# Designing a minibinder against a C92 family amidase

The target is a permuted papain-like amidase of the YaeF/Yiix C92 family, from Prevotellaceae.

Target sequence: MVGVINLFCGCQTTRQRAANGMLIATERHLKTGDLLFAFDPRGNAITAVTSGVQGLKIDHVGIVLKDKKQVVVAEATSRKGVILTPLAEFLTHNTIPGDRYPSVVRGRLKTNFDEAVLRTRVNHYLGLPYDSLYMPDDSAMYCSELVQKCYVSKGGKAIFPTIPMSFHDASGQITPYWKAFYAQRHKAVPEGMSGTNPGQLSRDSVLKISALPSY

Starting binder sequence: SDDDLADFFKNLDDEFIEKFVDEVADDEEQKEILRRRLYRQDSRVRLFLLERDIRLEDATDEDFEEFLDENEEYRKFYDAIQVGDFDDFYKAL

In silico complex, binder last:
Amino acid sequence: MVGVINLFCGCQTTRQRAANGMLIATERHLKTGDLLFAFDPRGNAITAVTSGVQGLKIDHVGIVLKDKKQVVVAEATSRKGVILTPLAEFLTHNTIPGDRYPSVVRGRLKTNFDEAVLRTRVNHYLGLPYDSLYMPDDSAMYCSELVQKCYVSKGGKAIFPTIPMSFHDASGQITPYWKAFYAQRHKAVPEGMSGTNPGQLSRDSVLKISALPSY
Amino acid sequence: SDDDLADFFKNLDDEFIEKFVDEVADDEEQKEILRRRLYRQDSRVRLFLLERDIRLEDATDEDFEEFLDENEEYRKFYDAIQVGDFDDFYKAL
């Protein structure tokens, strides 16, 4: 039994070896506190009303936490809420079918931040459900909200601001998707309410944005 | 030097992509393949420019030529666009 399985796996190792090499290079480049911004070139309801760095259609963000031998991404996901995702799984999930390279860029703070508070707050929020309504309260969490609430300077001030949320596209209209989304849930669109989005975070001047290694 | 590079890369928006795939492919599967490749090419050039601290609106034909020189797969696809022959790109899937 085991020998047959090993022969089958051996036929597919070339692509796996290239993916492993890129993963190792990425792990070496990452530090605790780095942000990973995911984008979808085809766009979606989030990117229709937001704008990312270099015009990238950024729709998600996670927090890199690195220990001795493991790199994980703290993220608020629609399926599982606030979780720790192994880096390899995060990168695979954010790779468009047929593409070799993840649709992910790294954001690194140009200034110091309080890593101990970052880790404490991430741990505090683990297990919270996803905030599909994008509300500011702490009972549920969306991706960029997790980032905004976890990053403080060593002086204790929040590093990332909140902004008035906008659900308008470039034409100045609230999109049909968001109108329907909130109407179906018997809620008003929370236009102007304090919040964040991952595109706005990716454009913050306190971050140096870089591509991931492509070796 | 080819002024067409900047025109192509700076105008690769959703409207252009839909018109292009509708014109060159009749099969919905082929249209989706070309859409994904065009979106990927757009994303990859934006990442290339980002690493060099170049905004898309400031990029020159020389910048786009360098992108293609460093990225053979995207050179091949760009060349296929210029001659209208995508046979090699449908078989890869």
């Amino acid at each position: 039994m085991v020998g047959v399985i090993n022969l089958f796996c051996g036929c597919q190792t070339t692509r796996q070896r290239a993916a492993n090499g890129m993963l190792i290079a990425t792990e070496r480049h990452l530090k605790t506190g780095d942000l990973l911004f995911a984008f979808d070139p085809r766009g979606n309801a989030i990117t229709a009303v937001t704008s990312g760095v270099q015009g990238l259609k950024i729709d998600h963000v996670g927090i890199v936490l690195k220990d001795k031998k493991q790199v994980v991404v703290a993220e608020a996901t629609s399926r599982k809420g606030v979780i720790l995702t192994p880096l390899a799984e995060f990168l695979t999930h954010n790779t468009i079918p047929g593409d070799r390279y993840p649709s992910v860029v790294r954001g690194r703070l140009k200034t110091n931040f309080d890593e101990a508070v970052l880790r404490t707050r991430v741990n505090h929020y683990l297990g919270l459900p996803y905030d599909s309504l994008y509300m500011p309260d702490d009972s549920a969490m969306y991706c960029s909200e997790l980032v905004q609430k976890c990053y403080v300077s060593k002086g204790g001030k929040a590093i990332f601001p909140t902004i008035p949320m906008s659900f308008h596209d470039a034409s100045g209209q609230i999109t049909p998707y968001w109108k329907a989304f909130y109407a179906q849930r018997h809620k008003a669109v929370p236009e102007g309410m304090s919040g964040t989005n991952p595109g706005q975070l990716s454009r913050d001047s306190v971050l140096k944005i870089s591509a991931l290694p492509s070796y | 030097s080819d002024d067409d590079l900047a025109d192509f890369f700076k105008n690769l928006d959703d409207e252009f992509i839909e018109k292009f795939v509708d014109e060159v492919a009749d099969d919905e599967e082929q249209k989706e393949i070309l859409r994904r490749r065009l979106y990927r090419q757009d994303s990859r050039v934006r990442l290339f420019l980002l690493e060099r601290d170049i905004r898309l609106e400031d990029a020159t034909d020389e910048d786009f030529e360098e992108f293609l020189d460093e990225n053979e797969e995207y050179r091949k696809f760009y060349d296929a666009i210029q001659v209208g022959d995508f046979d090699d790109f449908y078989k890869a899937l």

All structures and binding effects described here are computed estimates, untested by experiment.

## Helix 3 near the target's Tyr101

The first trial mutates the binder's arginine 44 to glutamate: a probable impairment of binding. Arg44 rests against the target's Tyr101, whereas the glutamate variant cannot be placed on the target with confidence. Repulsion from the target's nearby Asp99 is one possible cause. The starting sequence remains the working design.

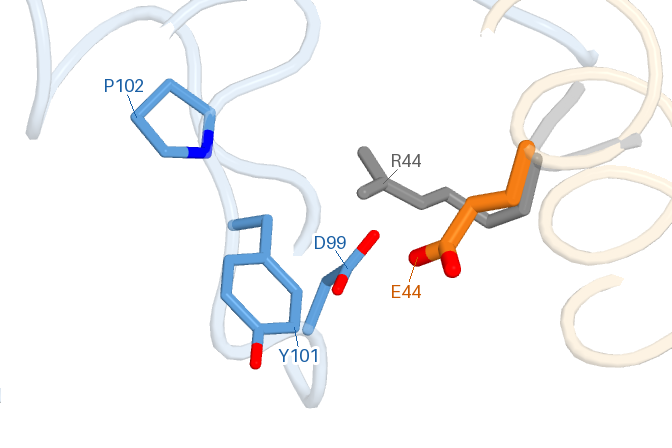
Arginine 44 to glutamate, overlaid on the earlier pose, with the old side chain gray, the new one orange, and the target's Asp99, Tyr101 and Pro102 blue. Each close-up shows one of several predicted models, with close polar atoms joined by dashes; the description keeps to bonds found in a majority of the models.

The predicted verdict on arginine 44 to tryptophan is improved binding. Tryptophan keeps the contact with the target's Tyr101 and also reaches its Phe39 and Pro102. A broad indole ring probably suits this aromatic and proline surface better than a flexible, charged chain does. Trp44 joins the working design.

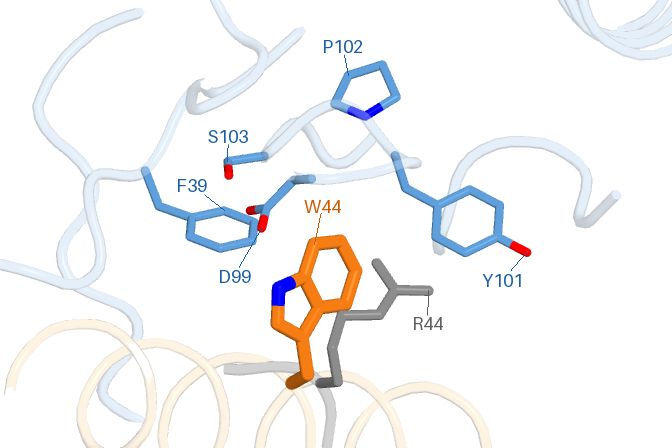
Arginine 44 to tryptophan, with the target's Phe39, Tyr101 and Pro102.

## The loop beside the target's Gln54

Following mutation of leucine 56 to phenylalanine, predicted binding is enhanced. Leucine only grazes the target's Gln54, while Phe56 hydrogen-bonds to it through the binder's backbone. The binder's Asp53 also regains a salt bridge to the target's Lys208, seen in the starting design. The ring may help indirectly, by settling the loop's shape. Phe56 is kept.

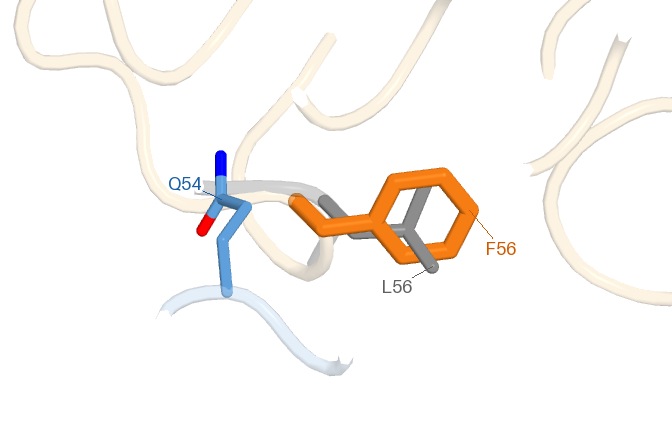
Leucine 56 to phenylalanine, beside the target's Gln54.

## Along the face of helix 3

The arginine 36 to serine variant is a keeper, predicted to bind far better. Arg36 brushes the target's Ile96 and Pro97, and Ser36 only skims its Arg42. The gains appear in neighboring binder residues: Arg35 now meets the target's Arg42, and Arg40 lies against its Pro41 and Ile96. Removing a long, little-used side chain may let these neighbors settle closer.

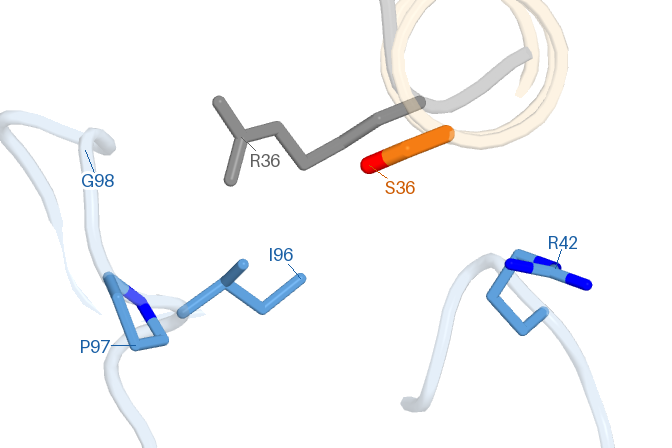
Arginine 36 to serine, with the target's Arg42, Ile96 and Pro97.

As far as modeled binding goes, arginine 40 to lysine is detrimental. Both residues form a salt bridge with the target's Asp99, but lysine loses the packing against its Pro41 and Ile96. Charge alone seems insufficient here, and arginine's longer reach and flat guanidinium group may supply the rest. Arg40 stays.

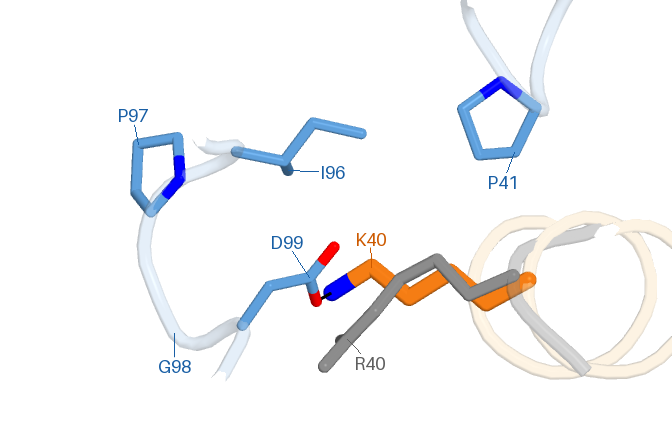
Arginine 40 to lysine, with the target's Pro41, Ile96 and Asp99.

Leucine 47 to phenylalanine, compared with the working design, is predicted to reduce affinity sharply. The ring keeps leucine's contacts with the target's Val105 and Ala211 and adds its Phe39. Farther along the helix, however, the binder's Glu32 loses its salt bridge to the target's Arg42, and Arg35 loses its packing there. Extra bulk may shift the helix, outweighing new contacts made by the binder's Tyr39 and Trp44. The mutation is dropped.

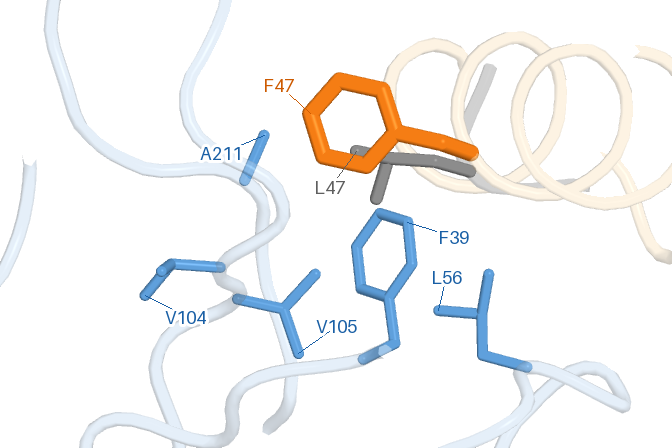
Leucine 47 to phenylalanine, with the target's Phe39, Val105 and Ala211.

The next trial mutates arginine 35 to lysine: probably a wash. Arg35 lies against the target's Arg42, bringing two positive charges together, while lysine hardly reaches it. Lost packing and eased repulsion may roughly cancel. The working design retains Arg35.

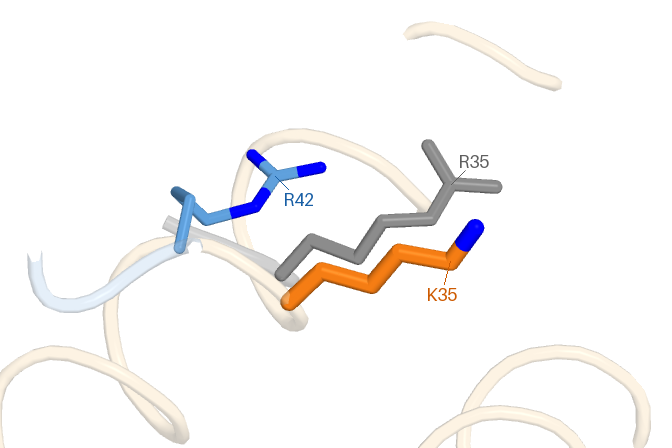
Arginine 35 to lysine, beside the target's Arg42.

The computed verdict on leucine 47 to arginine is greatly reduced binding. Arginine still touches the target's Ala211 and hydrogen-bonds to the backbone of its Leu212, but leaves its Val105. The binder's Arg46 also loses a backbone hydrogen bond to the target's Gln54. As with phenylalanine, a larger residue seems to disturb other contacts, and this one brings charge to a nonpolar patch. It is not kept.

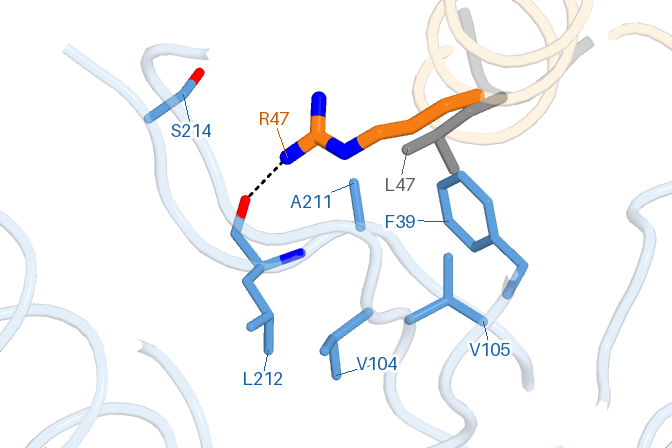
Leucine 47 to arginine, with the target's Val105, Ala211 and Leu212.

After mutation of the binder's tyrosine 39 to aspartate, predicted binding is much weaker. Aspartate still contacts the target's Pro41 and Arg42 and even gains a salt bridge to its Lys57. Meanwhile, the binder's Arg35 and Trp44 lose their packing against the target's Arg42 and Pro102, respectively. The new charge pair apparently cannot replace the support of a broad aromatic ring, so Tyr39 stays.

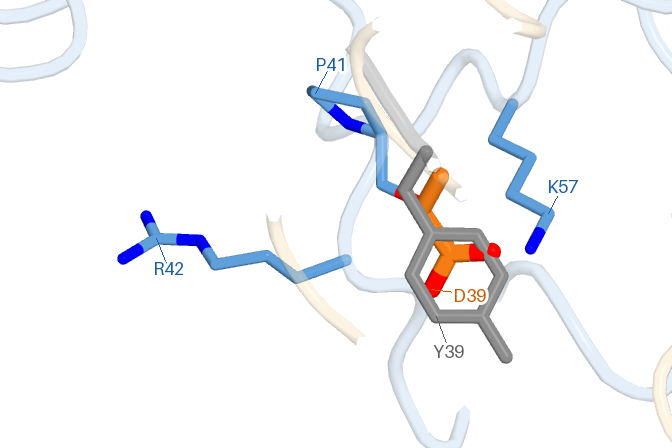
Tyrosine 39 to aspartate, with the target's Pro41, Arg42 and Lys57.

The tryptophan 44 to arginine variant is one to drop, as it is expected to bind worse. Trp44 now spans the target's Phe39, Tyr101, Pro102 and Ser103. Arginine packs against Tyr101 alone, hydrogen-bonds to its backbone and pairs with the target's Asp99, while the binder's Arg40 loses its own bridge to Asp99. The arginines may compete for one partner, and wide ring packing again appears more valuable.

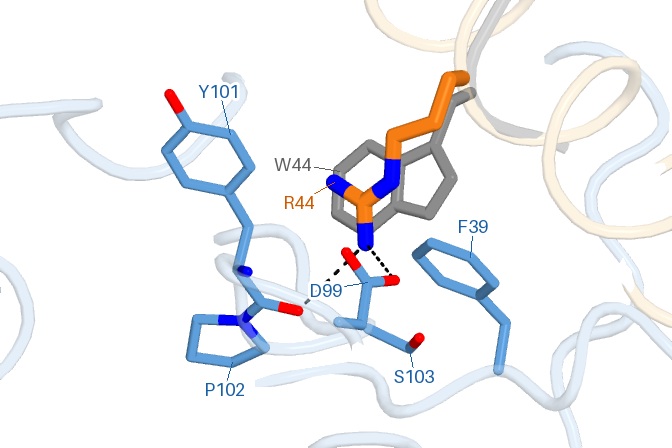
Tryptophan 44 to arginine, with the target's Phe39, Asp99, Tyr101 and Pro102.

## The loop and the adjoining part of helix 3

For predicted binding, arginine 55 to asparagine is about neutral. Either loop residue makes only glancing contact with the target's Gln54. The binder's Arg40 loses contact with the target's Ile96, at no evident cost. The working design keeps Arg55.

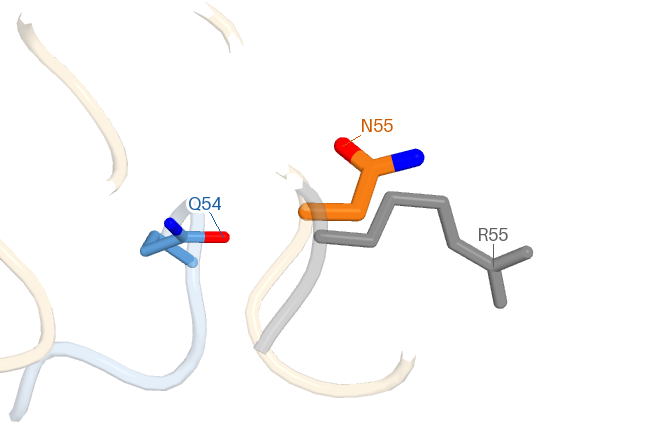
Arginine 55 to asparagine, beside the target's Gln54.

Relative to the working design, phenylalanine 56 to asparagine is predicted to lower affinity greatly. Phe56 makes a backbone hydrogen bond to the target's Gln54, but the variant has no reliable modeled placement to compare. Since leucine is tolerated here and phenylalanine does better, hydrophobic bulk may hold the loop in position. Phe56 stays.

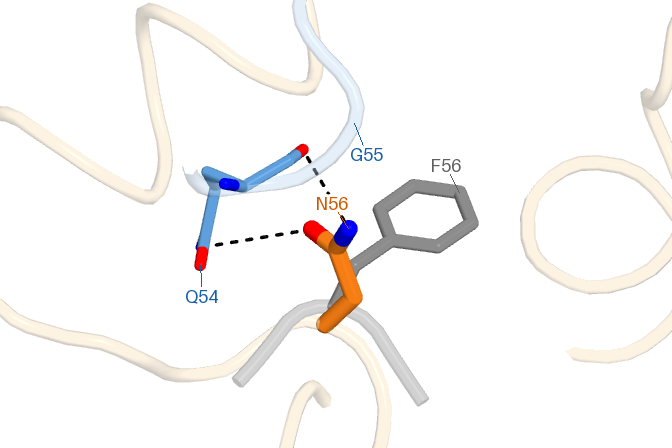
Phenylalanine 56 to asparagine, with the target's Gln54 and Gly55.

Leucine 47 to valine is a probable improvement in binding. Valine gives up the target's Ala211, keeps its Val105 and gains its Phe39 and Leu56. Nearby, the binder's Trp44 adds a hydrogen bond to the target's Asp99, and the binder's Arg46 and Leu50 add packing against the target's Gln54 and Ser210, respectively. Taken with the phenylalanine and arginine trials, this suggests that a compact nonpolar residue lets the helix sit more snugly. Val47 is carried forward.

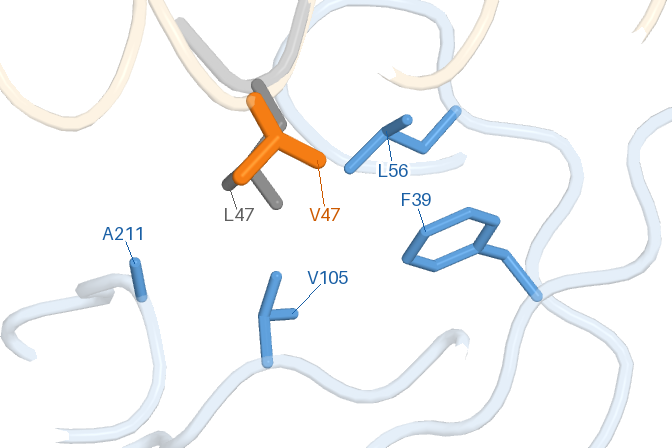
Leucine 47 to valine, with the target's Phe39, Leu56, Val105 and Ala211.

The modeled verdict on arginine 46 to methionine is much poorer binding. Arg46 lies against the target's Gln54 and Leu56, and its hydrogen bonds with Gln54 involve the backbones of both residues. The methionine variant yields no trustworthy binding arrangement. Methionine offers length without arginine's hydrogen-bond donors, so the polar end probably matters. Arg46 is retained.

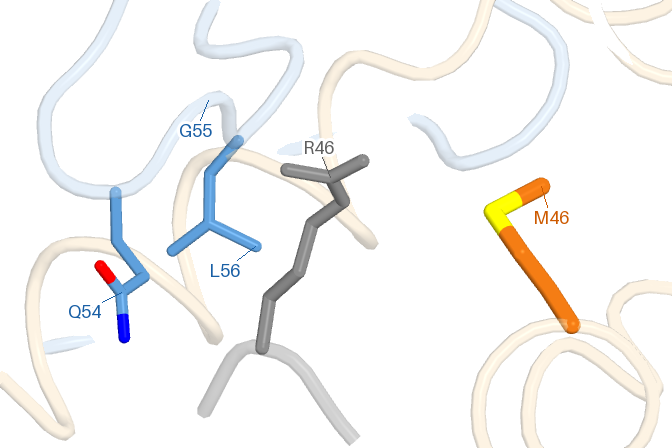
Arginine 46 to methionine, overlaid on the earlier pose, with the target's Gln54, Gly55 and Leu56.

Following mutation of arginine 55 to isoleucine, predicted binding falls steeply. Arg55 scarcely meets the target's Gln54, and the variant's placement is uncertain, so contacts do not explain the loss. Given that asparagine is tolerated, a nonpolar, beta-branched residue may disfavor the loop's binding shape. The mutation is discarded.

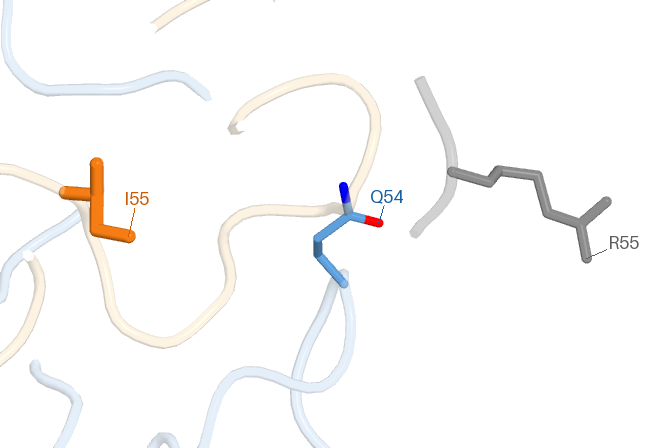
Arginine 55 to isoleucine, overlaid on the earlier pose, beside the target's Gln54.

## The whole interface

The best design combines arginine 36 to serine, arginine 44 to tryptophan, leucine 47 to valine and leucine 56 to phenylalanine. It is predicted to bind far better than the starting design, with a confidently modeled interface.

Final binder sequence: SDDDLADFFKNLDDEFIEKFVDEVADDEEQKEILRSRLYRQDSWVRVFLLERDIRFEDATDEDFEEFLDENEEYRKFYDAIQVGDFDDFYKAL

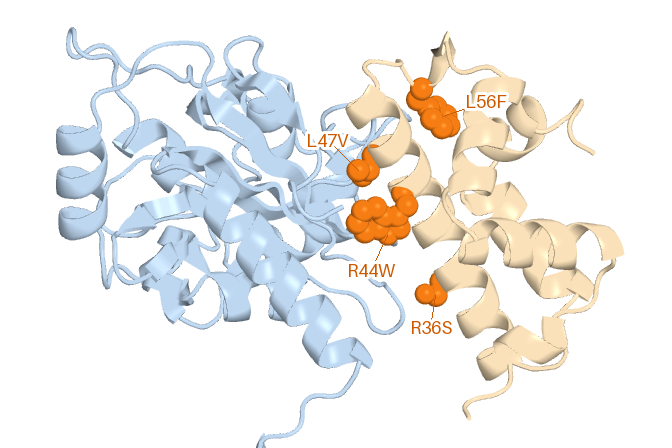
The final complex, with the target pale blue, the binder pale orange and the side chains that differ from the start as orange spheres.

The predictions favor a helix with aromatic rings at binder positions 39 and 44: tyrosine against the target's Pro41 and Arg42, and tryptophan across its Phe39, Tyr101, Pro102, Ser103 and Tyr215. They favor a small residue at 36 and a compact hydrophobic one at 47. Arginine is preferred at 40 and 46, where it combines packing with polar bonds to the target's Asp99 and Gln54, respectively.

In the binder's loop, the backbones of Ile54 and Phe56 also hold the target's Gln54, and the predictions prefer an aromatic residue at 56 and a polar one at 55. The binder's Leu50 and Glu51 add packing, and its Glu32 and Asp53 pair with the target's Arg42 and Lys208, though no trial tests these positions.

The choices to avoid, by these predictions, are acidic residues at 39 or 44, lysine at 40, methionine at 46, large side chains at 47, isoleucine at 55 and asparagine at 56. A new salt bridge or hydrogen bond does not ensure better predicted binding, so each gain should be weighed against what the rest of the interface loses.